# Editing a minibinder against a DUF2007 protein

The target is a DUF2007 domain-containing protein from Thermaceae.

Target sequence: MAALHLTRESSPEGLPPEVCREVRAWLEAHEVNELVLDLTAEGFGVWIDPEPDAIPVGLVPLEALRNPRALVACLEEAYRVYLSGLNSSD

Starting binder: SMLYFLLKNAKSVKEKEKVLEDFAEKSGSKAMKRLLKGYEILSVDASADEEYDILTIDIVGRRKDGSKKPTTHTFYLPLNN

Predicted structure:
Amino acid sequence: MAALHLTRESSPEGLPPEVCREVRAWLEAHEVNELVLDLTAEGFGVWIDPEPDAIPVGLVPLEALRNPRALVACLEEAYRVYLSGLNSSD
Amino acid sequence: SMLYFLLKNAKSVKEKEKVLEDFAEKSGSKAMKRLLKGYEILSVDASADEEYDILTIDIVGRRKDGSKKPTTHTFYLPLNN
């Protein structure tokens, strides 16, 4: 099962349903079990199936969170970085 | 959705926390396990969107290991199954 985990400041607005649906479909298609989007100094950092102490593999601008095409494009870039990291480690 | 039903019928934050612990174990969700282990859970709110098949779980928690500022953690799961 694929899940999206979002962390924001104490009064966040959630993702639009159509964005959530598209992201879940993307996660399933790429066999990603968990996606974490969490606020950093530069924007929302992206973690894909993170191990403890993993660093983010991508960045999502705040405006992209409400646009499924923009968010998926950010995820595609993060995924390429993620795969590169897996090959380097193992 | 059994998870949604159990969360809506839970009578306390501790009861909701137990429901989430059991779900995290069954589903293998590492993110949910880490949250429940590392945070004092302050509230859990579940909502359902039948049209999009989305269960949204908003968990407010405080890190056990130093910070006193609560943060909100939102999980987006399939509503059915």

All structures and effects on binding here are predicted rather than measured, and may be mistaken.

## Y52T, F75I and L77R

Problem: How does the starting binder respond to Y52T, F75I and L77R?

Solution: These edits are expected to hurt badly. Originally, binder Y52 rests against target P17, E18 and R21, while F75 and L77, on the binder's third strand, meet target H5 and A3. The mutant cannot be placed reliably, perhaps because it gives up nonpolar surface.

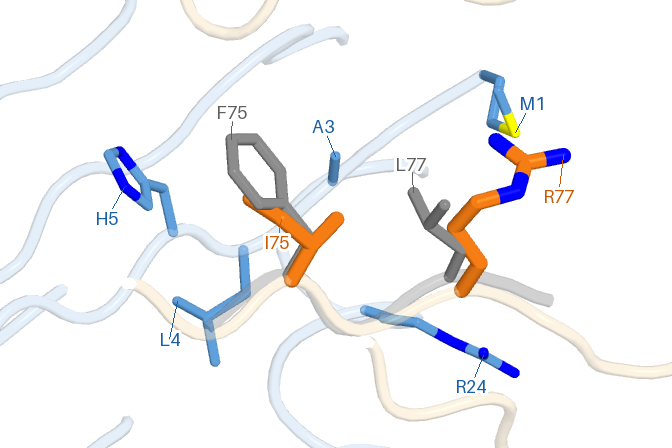
L77R and F75I overlaid on the earlier pose near target A3, H5 and R24, with old side chains gray, new ones orange and target residues blue. Dashes in these pictures mark polar contacts in a single prediction; some don't hold up in repeat predictions, and the text doesn't count them.

## F23V, Y76A and L77R

Problem: What if F23V and Y76A accompany L77R instead?

Solution: The combination is predicted to be very damaging. Binder F23 originally touches target M1, and Y76 covers target L4, L15 and C20. Both shrink while position 77 gains a charge, and no dependable pose emerges.

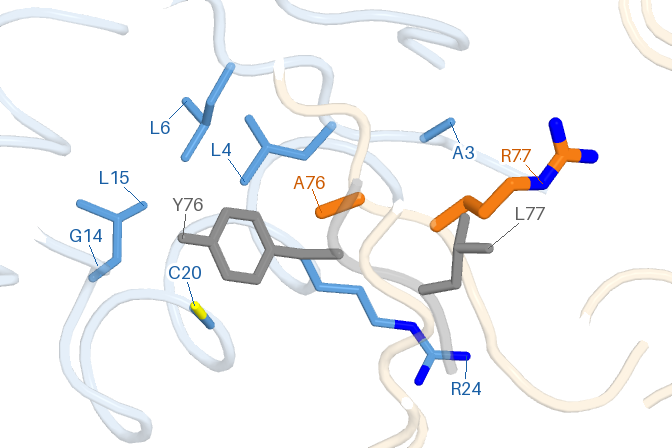
Y76A and L77R beside target A3, L4, L15 and C20.

## S29K and H73Q

Problem: What do the polar swaps S29K and H73Q do?

Solution: They are expected to hurt greatly. Binder S29 and H73 start out hydrogen-bonded to target E34 and H5, respectively. The replacements may not fit that geometry, though the mutant's placement is uncertain.

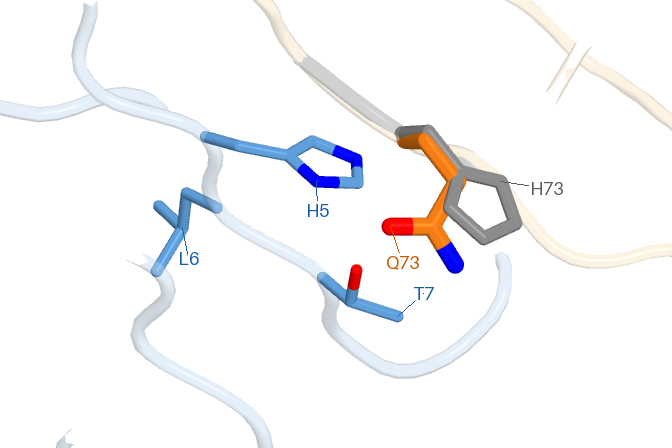
H73Q overlaid on the earlier pose near target H5 and T7.

## A31V and Y52K

Problem: How do A31V and Y52K fare?

Solution: The pair is predicted to be damaging, leaving the pose unresolved. Binder A31, in the third helix, hydrogen-bonds through its backbone to target E34. Valine might crowd that approach, while lysine at 52 could repel target R21.

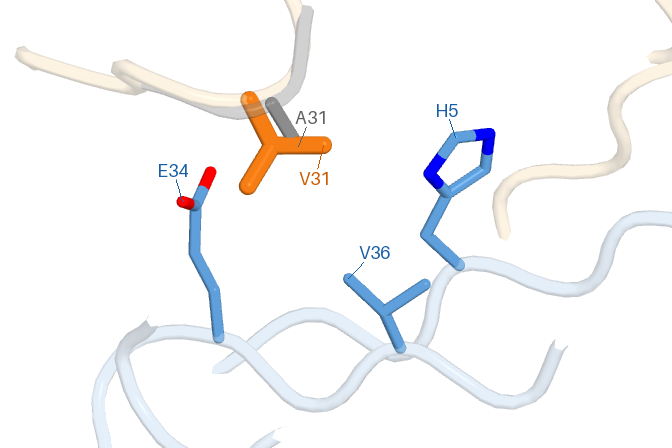
A31V overlaid on the earlier pose near target H5, E34 and V36.

## L6K and F75L

Problem: What follows from L6K and F75L?

Solution: They are expected to help, making this the best design so far. Binder L75 keeps phenylalanine's contact with target H5, which binder L35 now also reaches, and binder Y52 gains a backbone hydrogen bond to target R24. Binder position 6 makes no lasting contact before or after, but neither edit can be credited alone.

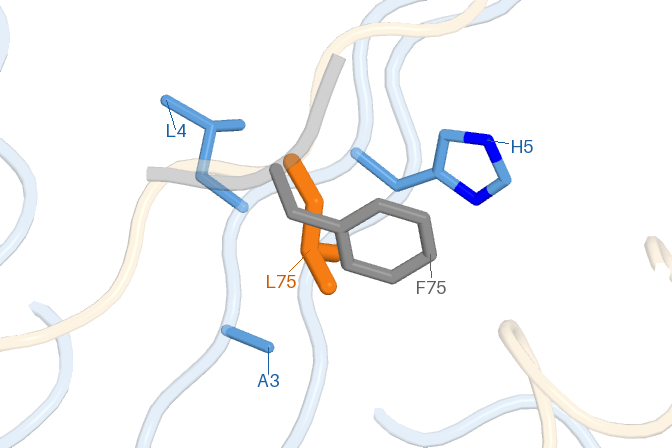
F75L beside target A3, L4 and H5.

## K30E, R34Q and L75A

Problem: With L6K and F75L carried forward, what about K30E, R34Q and L75A?

Solution: This mutant is predicted to be severely damaging and has no trustworthy pose. K30E reverses a charge that paired with target E51, and L75A trims the side chain lying against target H5. Either could matter, whereas binder R34 only grazed the target.

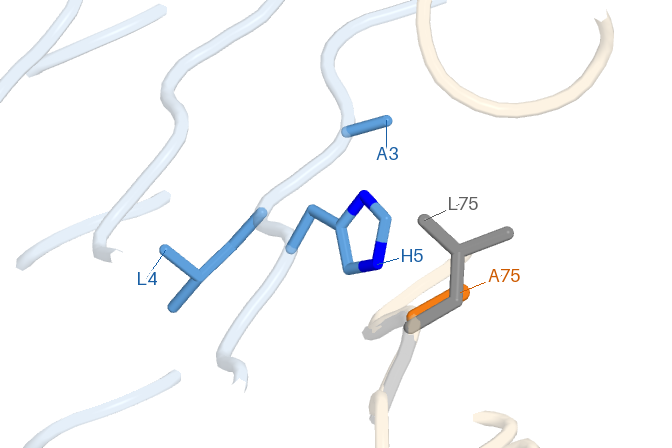
L75A overlaid on the earlier pose near target H5.

## A31D and I54L

Problem: Where do A31D and I54L lead?

Solution: Together they are expected to hurt considerably. Aspartate would put negative charge beside target E34, and leucine reshapes a second-strand side chain that met target P17 and C20. Without a reliable pose, both explanations are tentative.

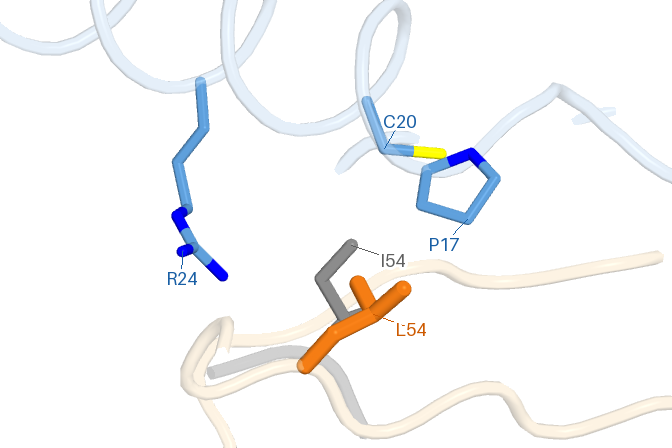
I54L overlaid on the earlier pose near target P17, C20 and R24.

## K30L and H73N

Problem: What happens with K30L and H73N?

Solution: The edits are predicted to be highly damaging, and the binder's placement becomes unclear. Leucine cannot form the salt bridge to target E51. Asparagine may fall short where binder H73 touched target H5 and hydrogen-bonded to target T7.

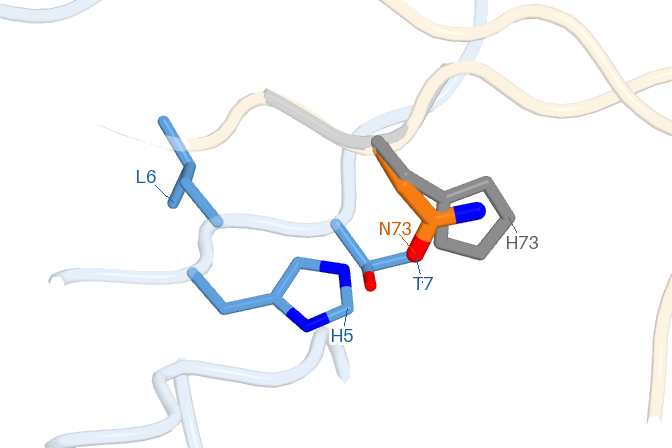
H73N overlaid on the earlier pose near target H5 and T7.

## Y52E and P78I

Problem: How does the binder take Y52E and P78I?

Solution: They are expected to hurt. Binder E52 gains a salt bridge to target R21, and I78, with the backbone NH that proline lacks, pairs with target A2. However, binder positions 52 and 54 lose target P17, binder L35 leaves target H5, and binder D53 loses its hydrogen bond to target R24. These losses apparently outweigh the gains.

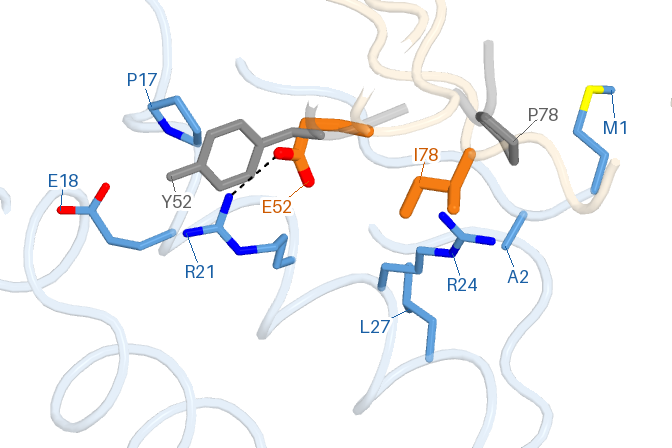
Y52E and P78I with target A2, P17, R21 and R24.

## Y52H and K69D

Problem: What comes of the loop edits Y52H and K69D?

Solution: The pair is predicted to be advantageous and joins the best design so far. Binder H52 keeps a ring against target P17 and R21 and adds a hydrogen bond to R21, a plausible benefit. Binder K69 only brushed target E9 and D69 has no stable partner, so that edit's share is unclear.

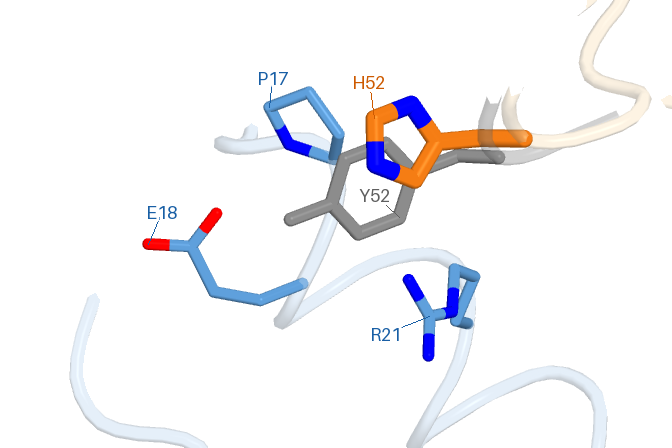
Y52H beside target P17, E18 and R21.

## T71Q, Y76W and L77F

Problem: What if T71Q, Y76W and L77F enlarge the third strand's side chains?

Solution: This is expected to hurt sharply, with no convincing pose. Binder T71 met target E9, Y76 nestled among target L4, L6, L15 and C20, and L77 touched target A3. The added bulk may obstruct pairing with the target's strand.

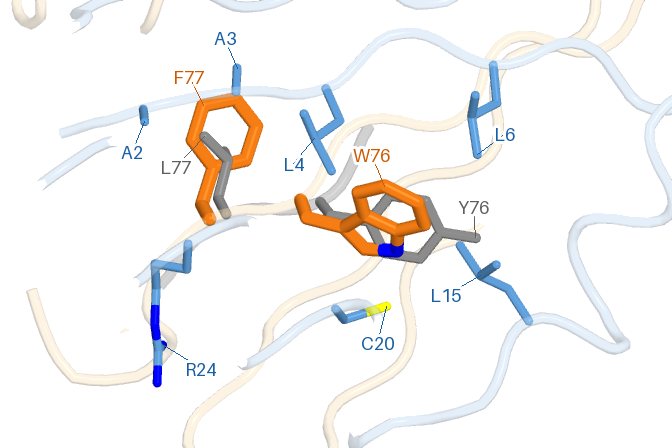
Y76W and L77F with target A3, L4, L6, L15 and C20.

## T71Y, T74N and Y76V

Problem: How do T71Y, T74N and Y76V fare on the same strand?

Solution: They are expected to help and are carried into the best design so far. Binder V76 touches target L4, C20 and R24, while N74 takes over target L6 and L15 and retains a hydrogen bond to target R8. Both keep their backbone pairing, and binder Y71 rests on target T7. Sharing out the nonpolar patch may improve the fit, even though binder K30 loses its bonds to target E34 and E51.

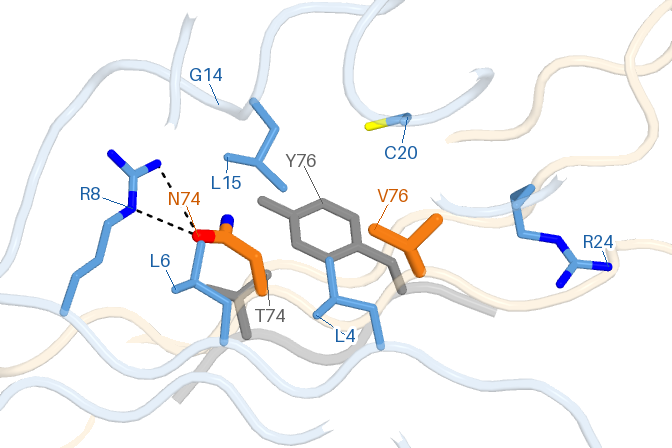
Y76V and T74N with target L4, L6, R8, L15 and C20.

## D69K and L75F

Problem: What do the reversions D69K and L75F do?

Solution: They are predicted to be tolerated, without enough change to be kept. Binder K69 forms a salt bridge with target E9, and F75 still meets target H5. Losing the hydrogen bond from binder S29 to target E34 may offset any gain.

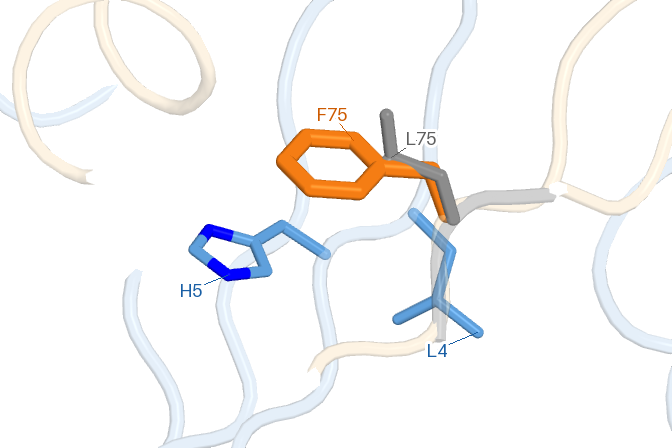
L75F beside target L4 and H5.

## D69K, P70E and L75F

Problem: What if P70E accompanies D69K and L75F?

Solution: Little change is expected, so the best design so far stands. Binder E70 preserves the backbone bond to target S10 but loses proline's packing there. Binder F75 stays on target H5, while K69 finds no steady partner this time.

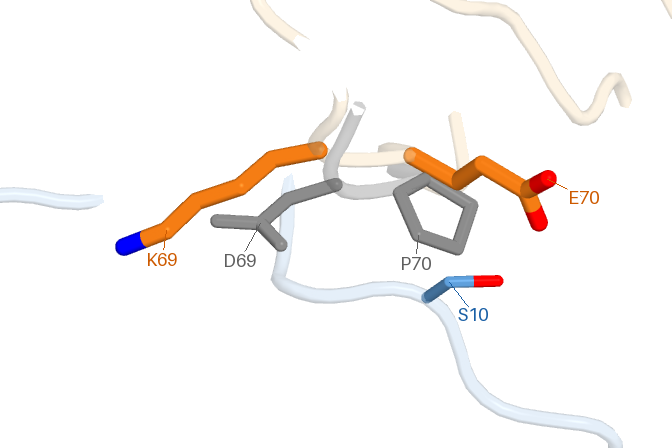
P70E and D69K with target S10.

## F23L, I54Y and V76S

Problem: What is the effect of F23L, I54Y and V76S?

Solution: The set is predicted to be very damaging, leaving no clear pose. Binder F23 touched target M1, while I54 and V76 both met target C20 and R24. Tyrosine may crowd this patch, and polar serine may cover it poorly.

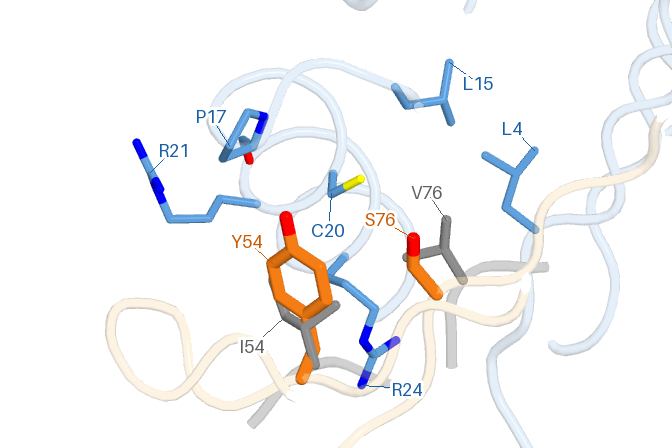
V76S and I54Y overlaid on the earlier pose near target L4, C20, R21 and R24.

## D45E and L75F

Problem: How does D45E combine with L75F?

Solution: The edits are predicted to be tolerated but are not adopted. Binder position 45 has no consistent target contact with either acid, and phenylalanine again stands in for leucine against target H5.

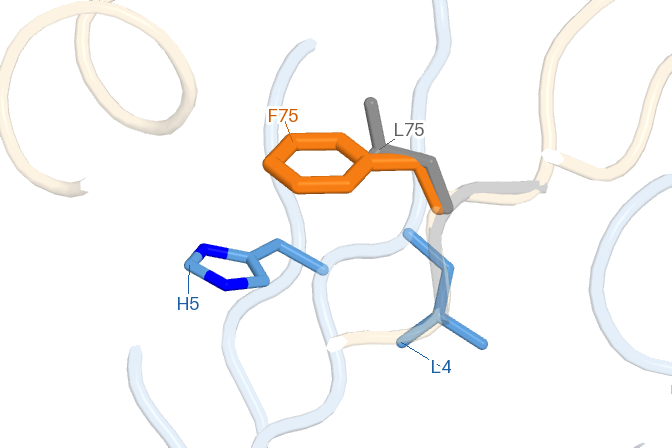
L75F next to target L4 and H5.

## D53E and P70F

Problem: What about D53E and P70F?

Solution: They are expected to hurt severely. Binder D53 only skimmed target R24, while P70 paired with and leaned on target S10. Glutamate was accepted at 70, so phenylalanine's bulk is a likelier cause than losing proline. With the pose uncertain, the contacts cannot settle this.

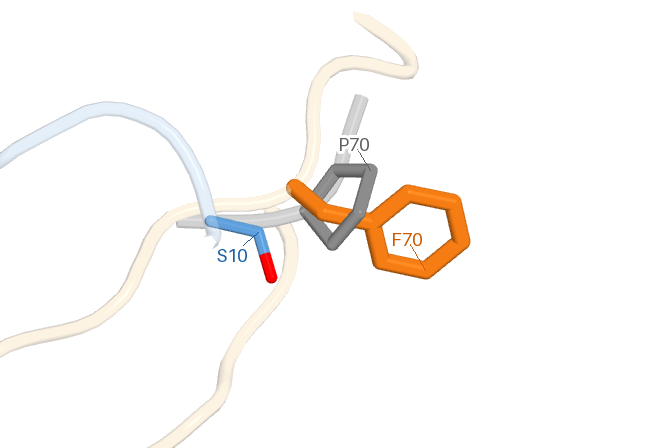
P70F overlaid on the earlier pose near target S10.

## H52D and L75F

Problem: What results from H52D with L75F?

Solution: The pair is expected to be neutral and is left behind. Binder D52 adds a salt bridge to target R21, and F75 holds target H5. Meanwhile, binder S29 and P70 lose hydrogen bonds to target E34 and S10, perhaps cancelling the benefit.

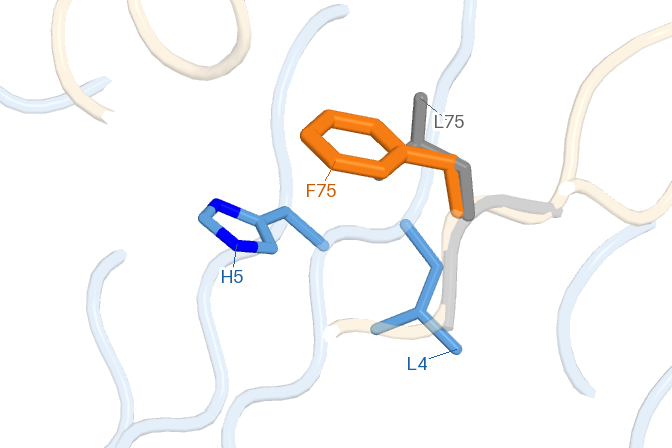
L75F with target L4 and H5.

## The resulting design

The overall best carries L6K, Y52H, K69D, T71Y, T74N, F75L and Y76V. It is predicted to be far better than the starting binder, with a confidently modelled interface.

Final sequence: SMLYFKLKNAKSVKEKEKVLEDFAEKSGSKAMKRLLKGYEILSVDASADEEHDILTIDIVGRRKDGSKDPYTHNLVLPLNN

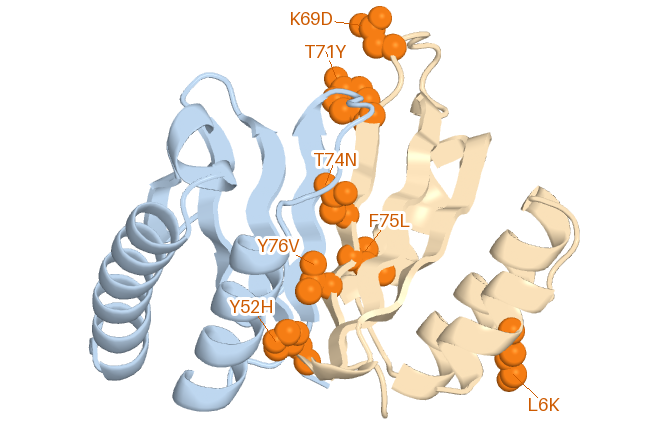
The final complex, with the target pale blue, the binder pale orange and side chains that differ from the start as orange spheres.

## What this target wants

The predictions favor a binder strand paired along the target's first strand, with binder positions 70, 72, 74 and 76 bonding backbone to backbone with target S10, R8, L6 and L4. Because edits came in groups, individual side-chain preferences are inferences.

Binder I54 and V76 supply compact, nonpolar cover for target C20 and R24, while N74 both packs and hydrogen-bonds. Binder Y71 and H73 suit target T7, leucine or phenylalanine at 75 suits target H5, and binder F23 and L77 cover target M1. Facing target R21, binder position 52 accepts histidine or aspartate. Beside target E34, a small alanine is favored at 31.

The predictions disfavor mutants carrying alanine, serine or tryptophan at binder position 76, arginine or phenylalanine at 77, amides at 73, or leucine or tyrosine at 54. They also give no reason to trade existing packing and hydrogen bonds for a new salt bridge.